# Designing a minibinder against a helix-turn-helix protein

The target is a helix-turn-helix domain containing protein from Carnobacterium sp. AT7.

Target sequence: MTKKVLILEDARFIWDEEEVKTFVEMWNDNKSSTEIARVLNCKILDVALLVMDQAEKKKIQQRNRGIV

Starting binder: SESEAERFVRVARFAGGSPEKQAFAAGALIYRHLVSKEIRSVEEAKRLLREVARMLGASDEVVEDVARLLESPEGFEELVRRALS

Structure prediction before any mutation:
Amino acid sequence: MTKKVLILEDARFIWDEEEVKTFVEMWNDNKSSTEIARVLNCKILDVALLVMDQAEKKKIQQRNRGIV
Amino acid sequence: SESEAERFVRVARFAGGSPEKQAFAAGALIYRHLVSKEIRSVEEAKRLLREVARMLGASDEVVEDVARLLESPEGFEELVRRALS
Repeated sequence: MTKKVLILEDARFIWDEEEVKTFVEMWNDNKSSTEIARVLNCKILDVALLVMDQAEKKKIQQRNRGIV
Repeated sequence: SESEAERFVRVARFAGGSPEKQAFAAGALIYRHLVSKEIRSVEEAKRLLREVARMLGASDEVVEDVARLLESPEGFEELVRRALS
């Protein structure tokens, strides 16, 4: 039997609608990923996952500073 | 309509910075889709990565670094770290 390893177990996948709205507003306001993580009380990894998800869904636009 | 490769290029560019940084972001995105089973195999993931990274303009050396990380259990976090560096 192959042993299974759970990866990304510390990542946050469930967000309140208000938290996602805050993320989008801060992204549009050109806030750093560090500042976004602080406000949302999450890790930079979680912000990266939010960016990927919201970018793929076309809920945010590319910005000059990028993800940093 | 947008192809799968075009979508990953578009999303990878959200990282900003150099083509290499964006290639690491593309790797992280592809890794996530591999974990979610939307990409069914590591070999399919690597084919897509090479296409996407060339469209981003990343060097062959960086592309192969990303491809190796797609096979690693710790690869996602390292790809994100490299994309943020």

Every structure and binding outcome described here comes from computation rather than experiment.

## Helix 5 and the target's N-terminal loop

Would changing the binder's L to F at position 49 and E to R at position 77 hurt its grip? Yes, predicted binding is far weaker, and the starting design remains the incumbent, our best so far.

In helix 5, R77 keeps the contact with target L45, reaches target L8 and forms a salt bridge with target D10. These contacts do not explain the loss. Position 49, in helix 3, has no steady target contact with either residue, so its new ring may instead disturb the binder's own packing.

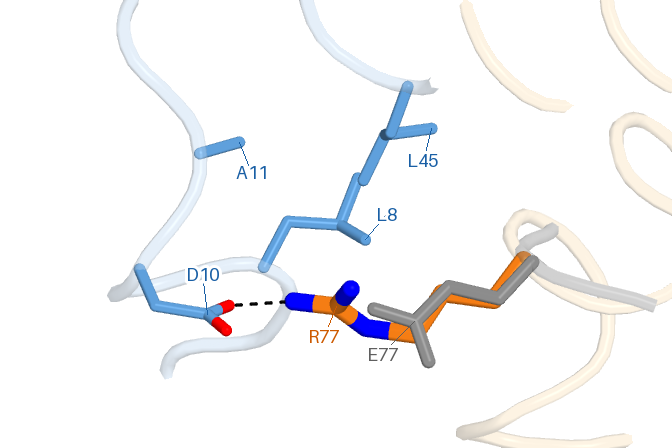
E to R at position 77 near target L8, D10, A11 and L45, with the old side chain gray, the new one orange and target residues blue. Here and below, any dashes link polar atoms that lie close in one sampled model; only those that persist from model to model count as bonds in the text.

Can G to Y at position 16, with F to L at position 76, out-bind the incumbent? No, it is predicted to fall short.

The binder's F76 rests against target L8, L45, L49 and M52, while the smaller leucine keeps only L8 and L49. Y16, in a loop, merely grazes the target, and binder A15 loses its backbone hydrogen bond to target I67. Thinner hydrophobic packing or the loss of a flexible glycine could be responsible.

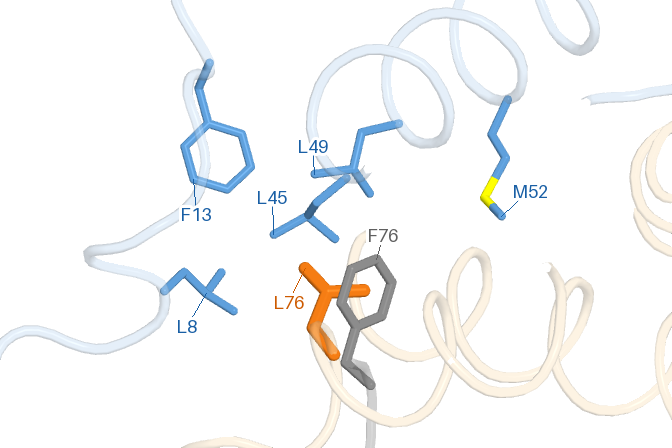
F to L at position 76, with target L8, F13, L45, L49 and M52.

## Helices 1 and 2 around target M52

Does binding improve with E to I at position 4, A to F at position 15 and L to R at position 29? Yes, predicted binding improves, and all three mutations enter the incumbent.

At the end of helix 1, F15 keeps alanine's backbone hydrogen bond and adds a ring against the nonpolar target residues A48, M52 and I67. In helix 2, R29 still touches target M52 and gains a salt bridge to target E56, although binder H33 loses its hydrogen bond there. Position 4 stays off the interface. The ring is a plausible source of the gain, but this step does not isolate it.

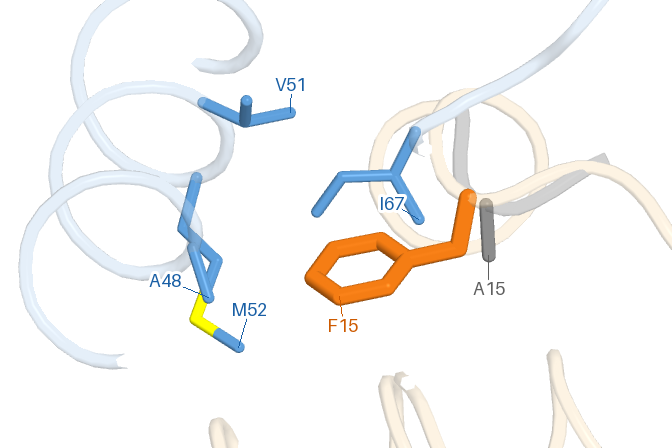
A to F at position 15, with target A48, V51, M52 and I67.

Up, down or flat: where does binding go with V to H at position 11 and F to M at position 15? Far down, in the prediction.

The variant cannot be placed reliably on the target, so we reason from the incumbent, where V11 sits against target M52, A55 and E56. Histidine may be too bulky or polar there, and flexible methionine may replace the F15 ring poorly.

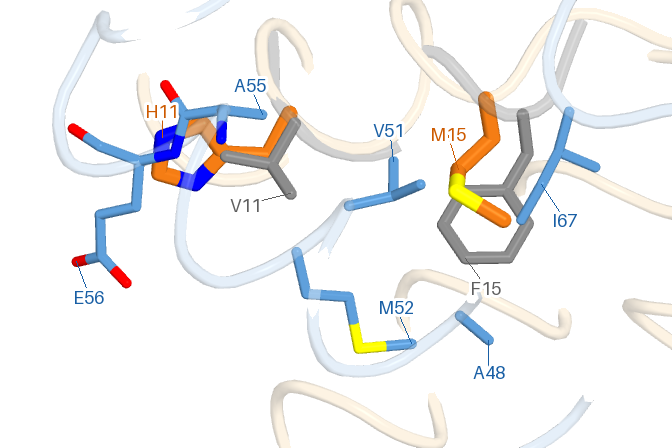
F to M at position 15 and V to H at position 11, laid onto the incumbent's pose beside target A48, M52, A55 and E56.

Do F to L at position 14 and A to Q at position 28 make a stronger binder? No, the model gives a much weaker one.

No dependable pose emerges. The incumbent's F14 spans target W27, A55, I60, Q61 and Q62, a surface leucine may be too small to cover. Glutamine could also crowd the spot where binder A28 brushes target M52.

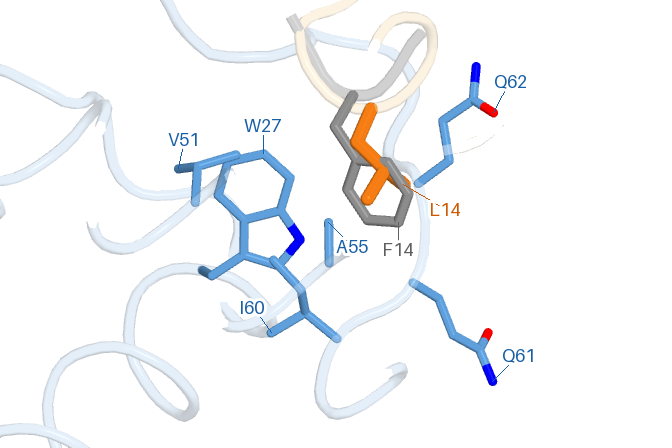
F to L at position 14, overlaid on the incumbent's pose with target W27, A55, I60, Q61 and Q62.

Should we expect a boost from R to T at position 32 and L to V at position 84? Yes, a boost is predicted, and both are carried forward.

T32 only skims target L49, where arginine packed, while V84 keeps leucine's contacts with target I44 and I67. Elsewhere, binder F15 gains target V51 and binder R13 regains a backbone hydrogen bond to target Q62, though binder F14 loses its own to target I67. Perhaps the smaller side chains let the binder settle differently.

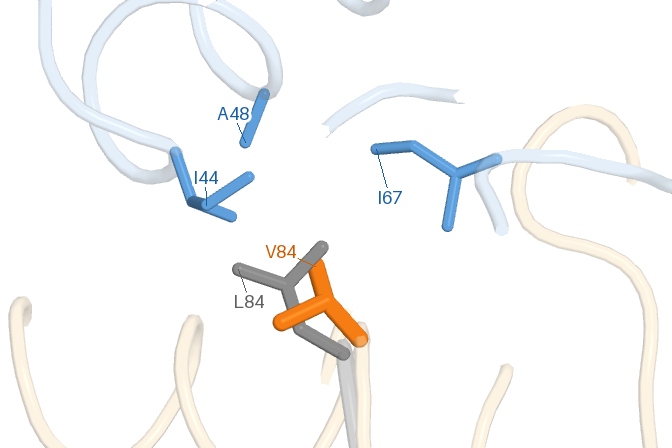
L to V at position 84, with target I44, A48 and I67.

Would F to L at position 15, A to G at position 25 and R to L at position 29 loosen the grip? Yes, they are expected to weaken binding.

L15 holds on to target I67 but gives up A48, V51 and M52. L29 cannot form the salt bridge to target E56, and G25, still just grazing target M52, may destabilize helix 2. Reduced packing around M52 is a reasonable explanation.

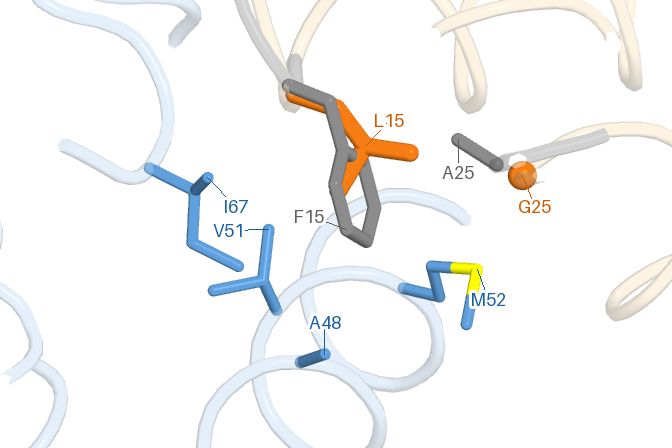
F to L at position 15 and A to G at position 25, with target A48, V51, M52 and I67.

## The surface near target L8 and D10

Can T to L at position 32 and E to R at position 77 beat the incumbent? Yes, by prediction they can, and this variant takes over.

E77 puts a negative charge near target D10, and arginine turns that repulsion into a salt bridge. L32 lightly touches target L8 and M52 as well as L49. Either mutation may help, and the result suggests that binder F49 was the trouble in the first step, although the background differs.

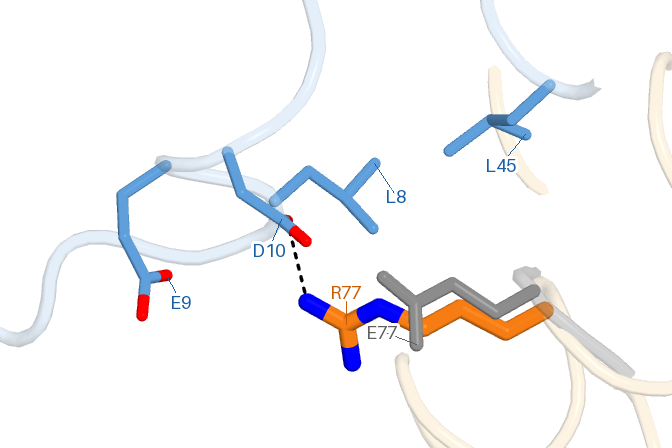
E to R at position 77, with target L8, E9, D10 and L45.

## The target's C-terminal helix and tail

Against this incumbent, is binding improved by F to Q at position 14, F to L at position 15 and V to F at position 35? No, computed binding declines sharply.

The model finds no convincing arrangement. Removing both neighboring rings probably strips much of helix 1's hydrophobic packing, and F35 may not fit where valine meets target I7.

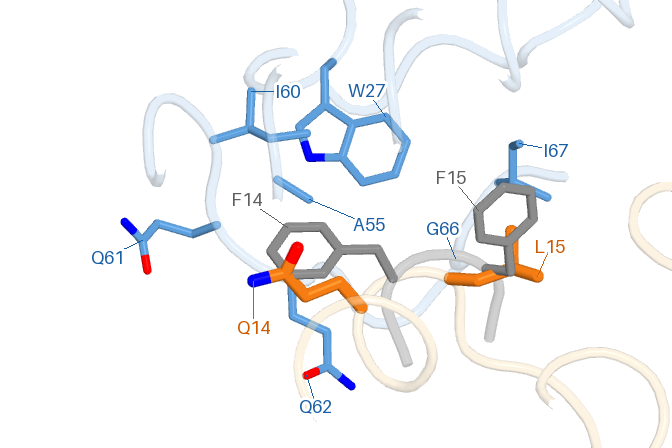
F to Q at position 14 and F to L at position 15, placed on the incumbent's pose with target W27, A55, I60 and I67.

Is it up, down or flat for F to A at position 15 with F to Y at position 76? Steeply down, the prediction says.

The pose is uncertain. Alanine presumably vacates the ring's place against target A48, V51 and M52. Yet the starting design docks with A15, so tyrosine's hydroxyl near the nonpolar target L8 and L45 may add to the damage.

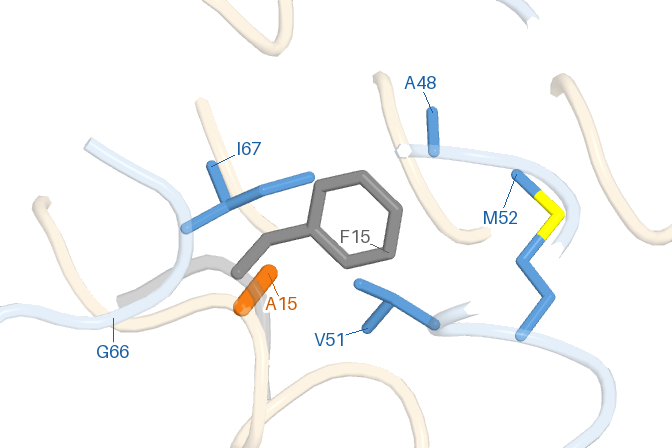
F to A at position 15, laid onto the incumbent's pose with target A48, V51, M52 and I67.

Is the binder stronger with F to Y at position 15, I to L at position 30 and V to K at position 84? No, it is modelled as far weaker.

The new contacts cannot be trusted, but the old ones offer a clue. Y15 would bring a hydroxyl to a nonpolar patch, and K84 a charge to target I44 and I67, both costly to bury. Binder I30 has no steady target contact to lose.

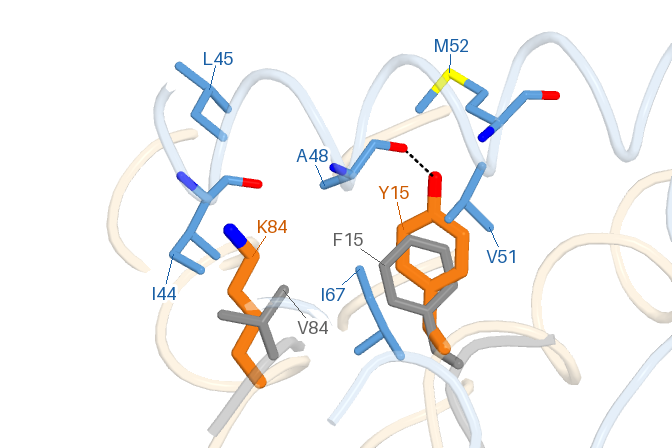
F to Y at position 15 and V to K at position 84, with target I44, A48, M52 and I67.

Should R to Y at position 10, F to K at position 14 and V to L at position 80 boost binding? No, expect a large decline.

No clear docking results. The incumbent's R10 lies near the like charge of target K58, but also hydrogen-bonds to the backbone of target A55. Losing that bond, charging the F14 site or crowding target L45 with L80 could each contribute.

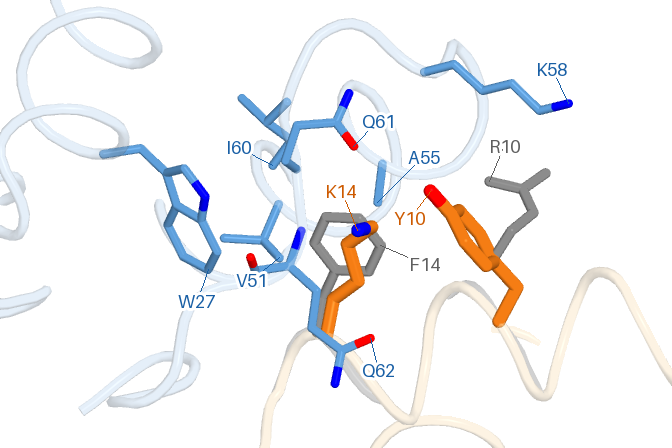
F to K at position 14 and R to Y at position 10, overlaid on the incumbent's pose with target W27, A55, K58 and I60.

Would R to I at position 13, R to D at position 29 and V to I at position 35 hurt? No, predicted binding holds about steady, and the incumbent stays.

D29 loses the salt bridge to target E56 but still contacts target M52. I13 packs against target Q62, which arginine only brushed, and I35 keeps target I7. Either the bridge matters little or the other mutations compensate.

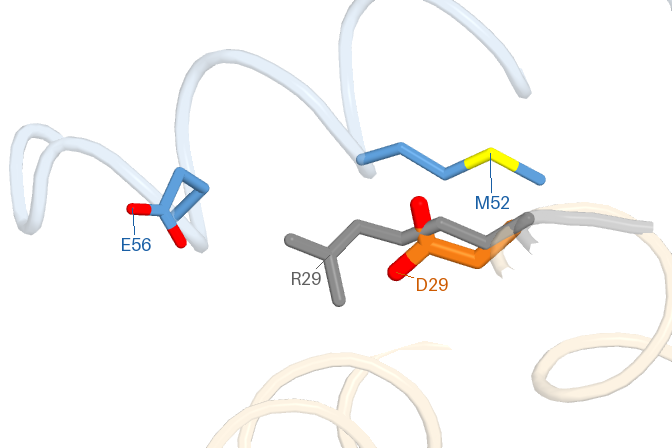
R to D at position 29, with target M52 and E56.

Can R to K at position 10, F to L at position 14 and F to N at position 15 outdo the incumbent? No, the prediction falls far short.

The binder's placement is unresolved. Lysine preserves the charge at position 10, so suspicion falls on the lost rings, with polar asparagine a poor match for target V51 and M52.

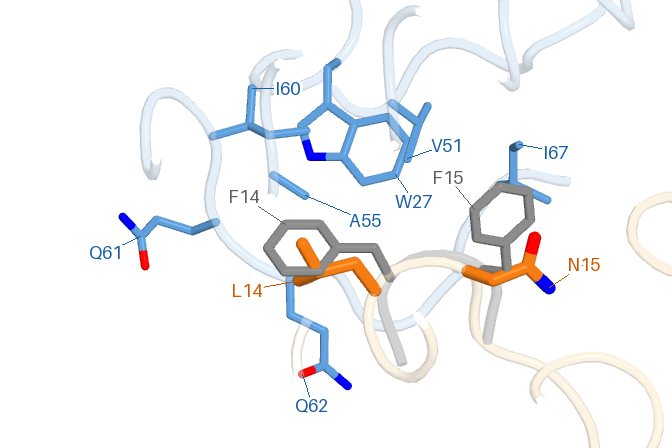
F to L at position 14 and F to N at position 15, set on the incumbent's pose with target W27, V51, I60 and I67.

Do F to L at position 14, F to Y at position 15 and K to Q at position 21 improve on the incumbent? No, modelled binding drops heavily.

Again there is no reliable pose. Binder K21 only grazes target I67 and V68, so the smaller side chain at 14 and the hydroxyl at 15 seem likelier causes.

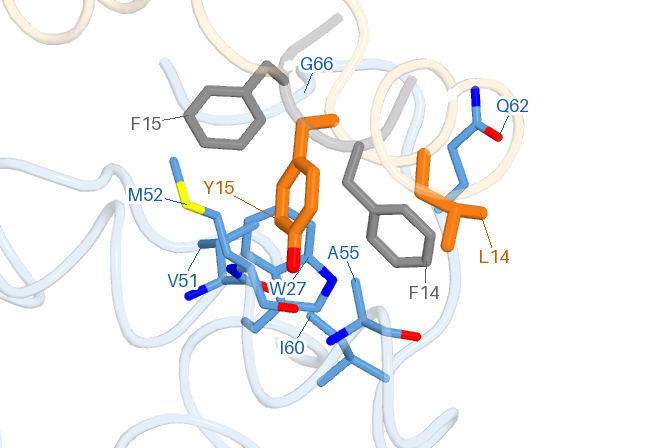
F to L at position 14 and F to Y at position 15, laid onto the incumbent's pose with target W27, V51, M52 and I60.

## The edges at target Q62 and I7

Up, down or flat for R to H at position 13 and Y to P at position 31? Down, by a wide predicted margin.

Position 13 brushes target Q62 either way. Proline loses tyrosine's light touch on target I7 and L8, while binder V35 and P73 lose target I7 and binder F15 loses target V51. Lacking a backbone NH, proline probably distorts helix 2, which would explain such scattered losses.

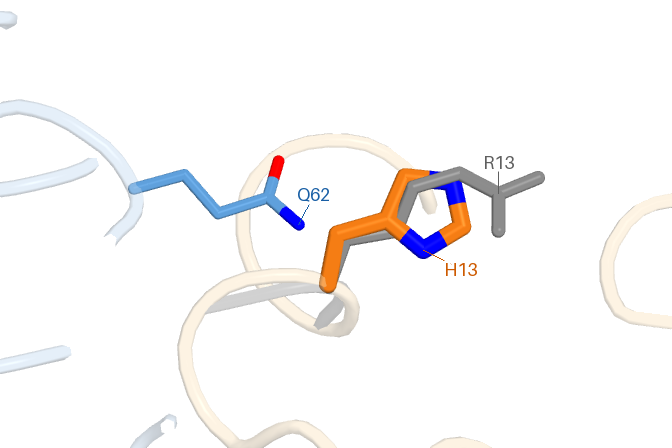
R to H at position 13, with target Q62.

## The whole interface

The best design comes from the eighth step and is predicted to bind far better than the start, with a confidently modelled interface. Overall it carries E to I at position 4, A to F at 15, L to R at 29, R to L at 32, E to R at 77 and L to V at 84.

Final binder: SESIAERFVRVARFFGGSPEKQAFAAGARIYLHLVSKEIRSVEEAKRLLREVARMLGASDEVVEDVARLLESPEGFRELVRRAVS

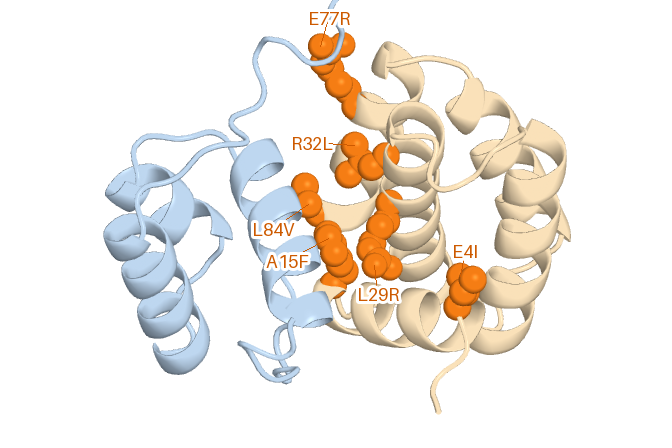
The final complex, with the target pale blue, the binder pale orange and side chains that differ from the start as orange spheres.

So what does this target want? The predictions favor phenylalanines at binder positions 14 and 15, the first against target W27, A55 and I60, the second against target A48, V51, M52 and I67. They favor nonpolar support from binder V11, V35, P73, F76, V80 and V84. Around that core, binder R7 and R29 pair with target E56, binder R77 pairs with target D10, and binder R10 bonds to the backbone of target A55, though the R29 bridge may be dispensable.

Because the mutations come in groups, the warnings are inferences: avoid smaller or more polar residues at binder positions 14, 15 and 76, a charge at 84, extra bulk at 49 and proline within helix 2.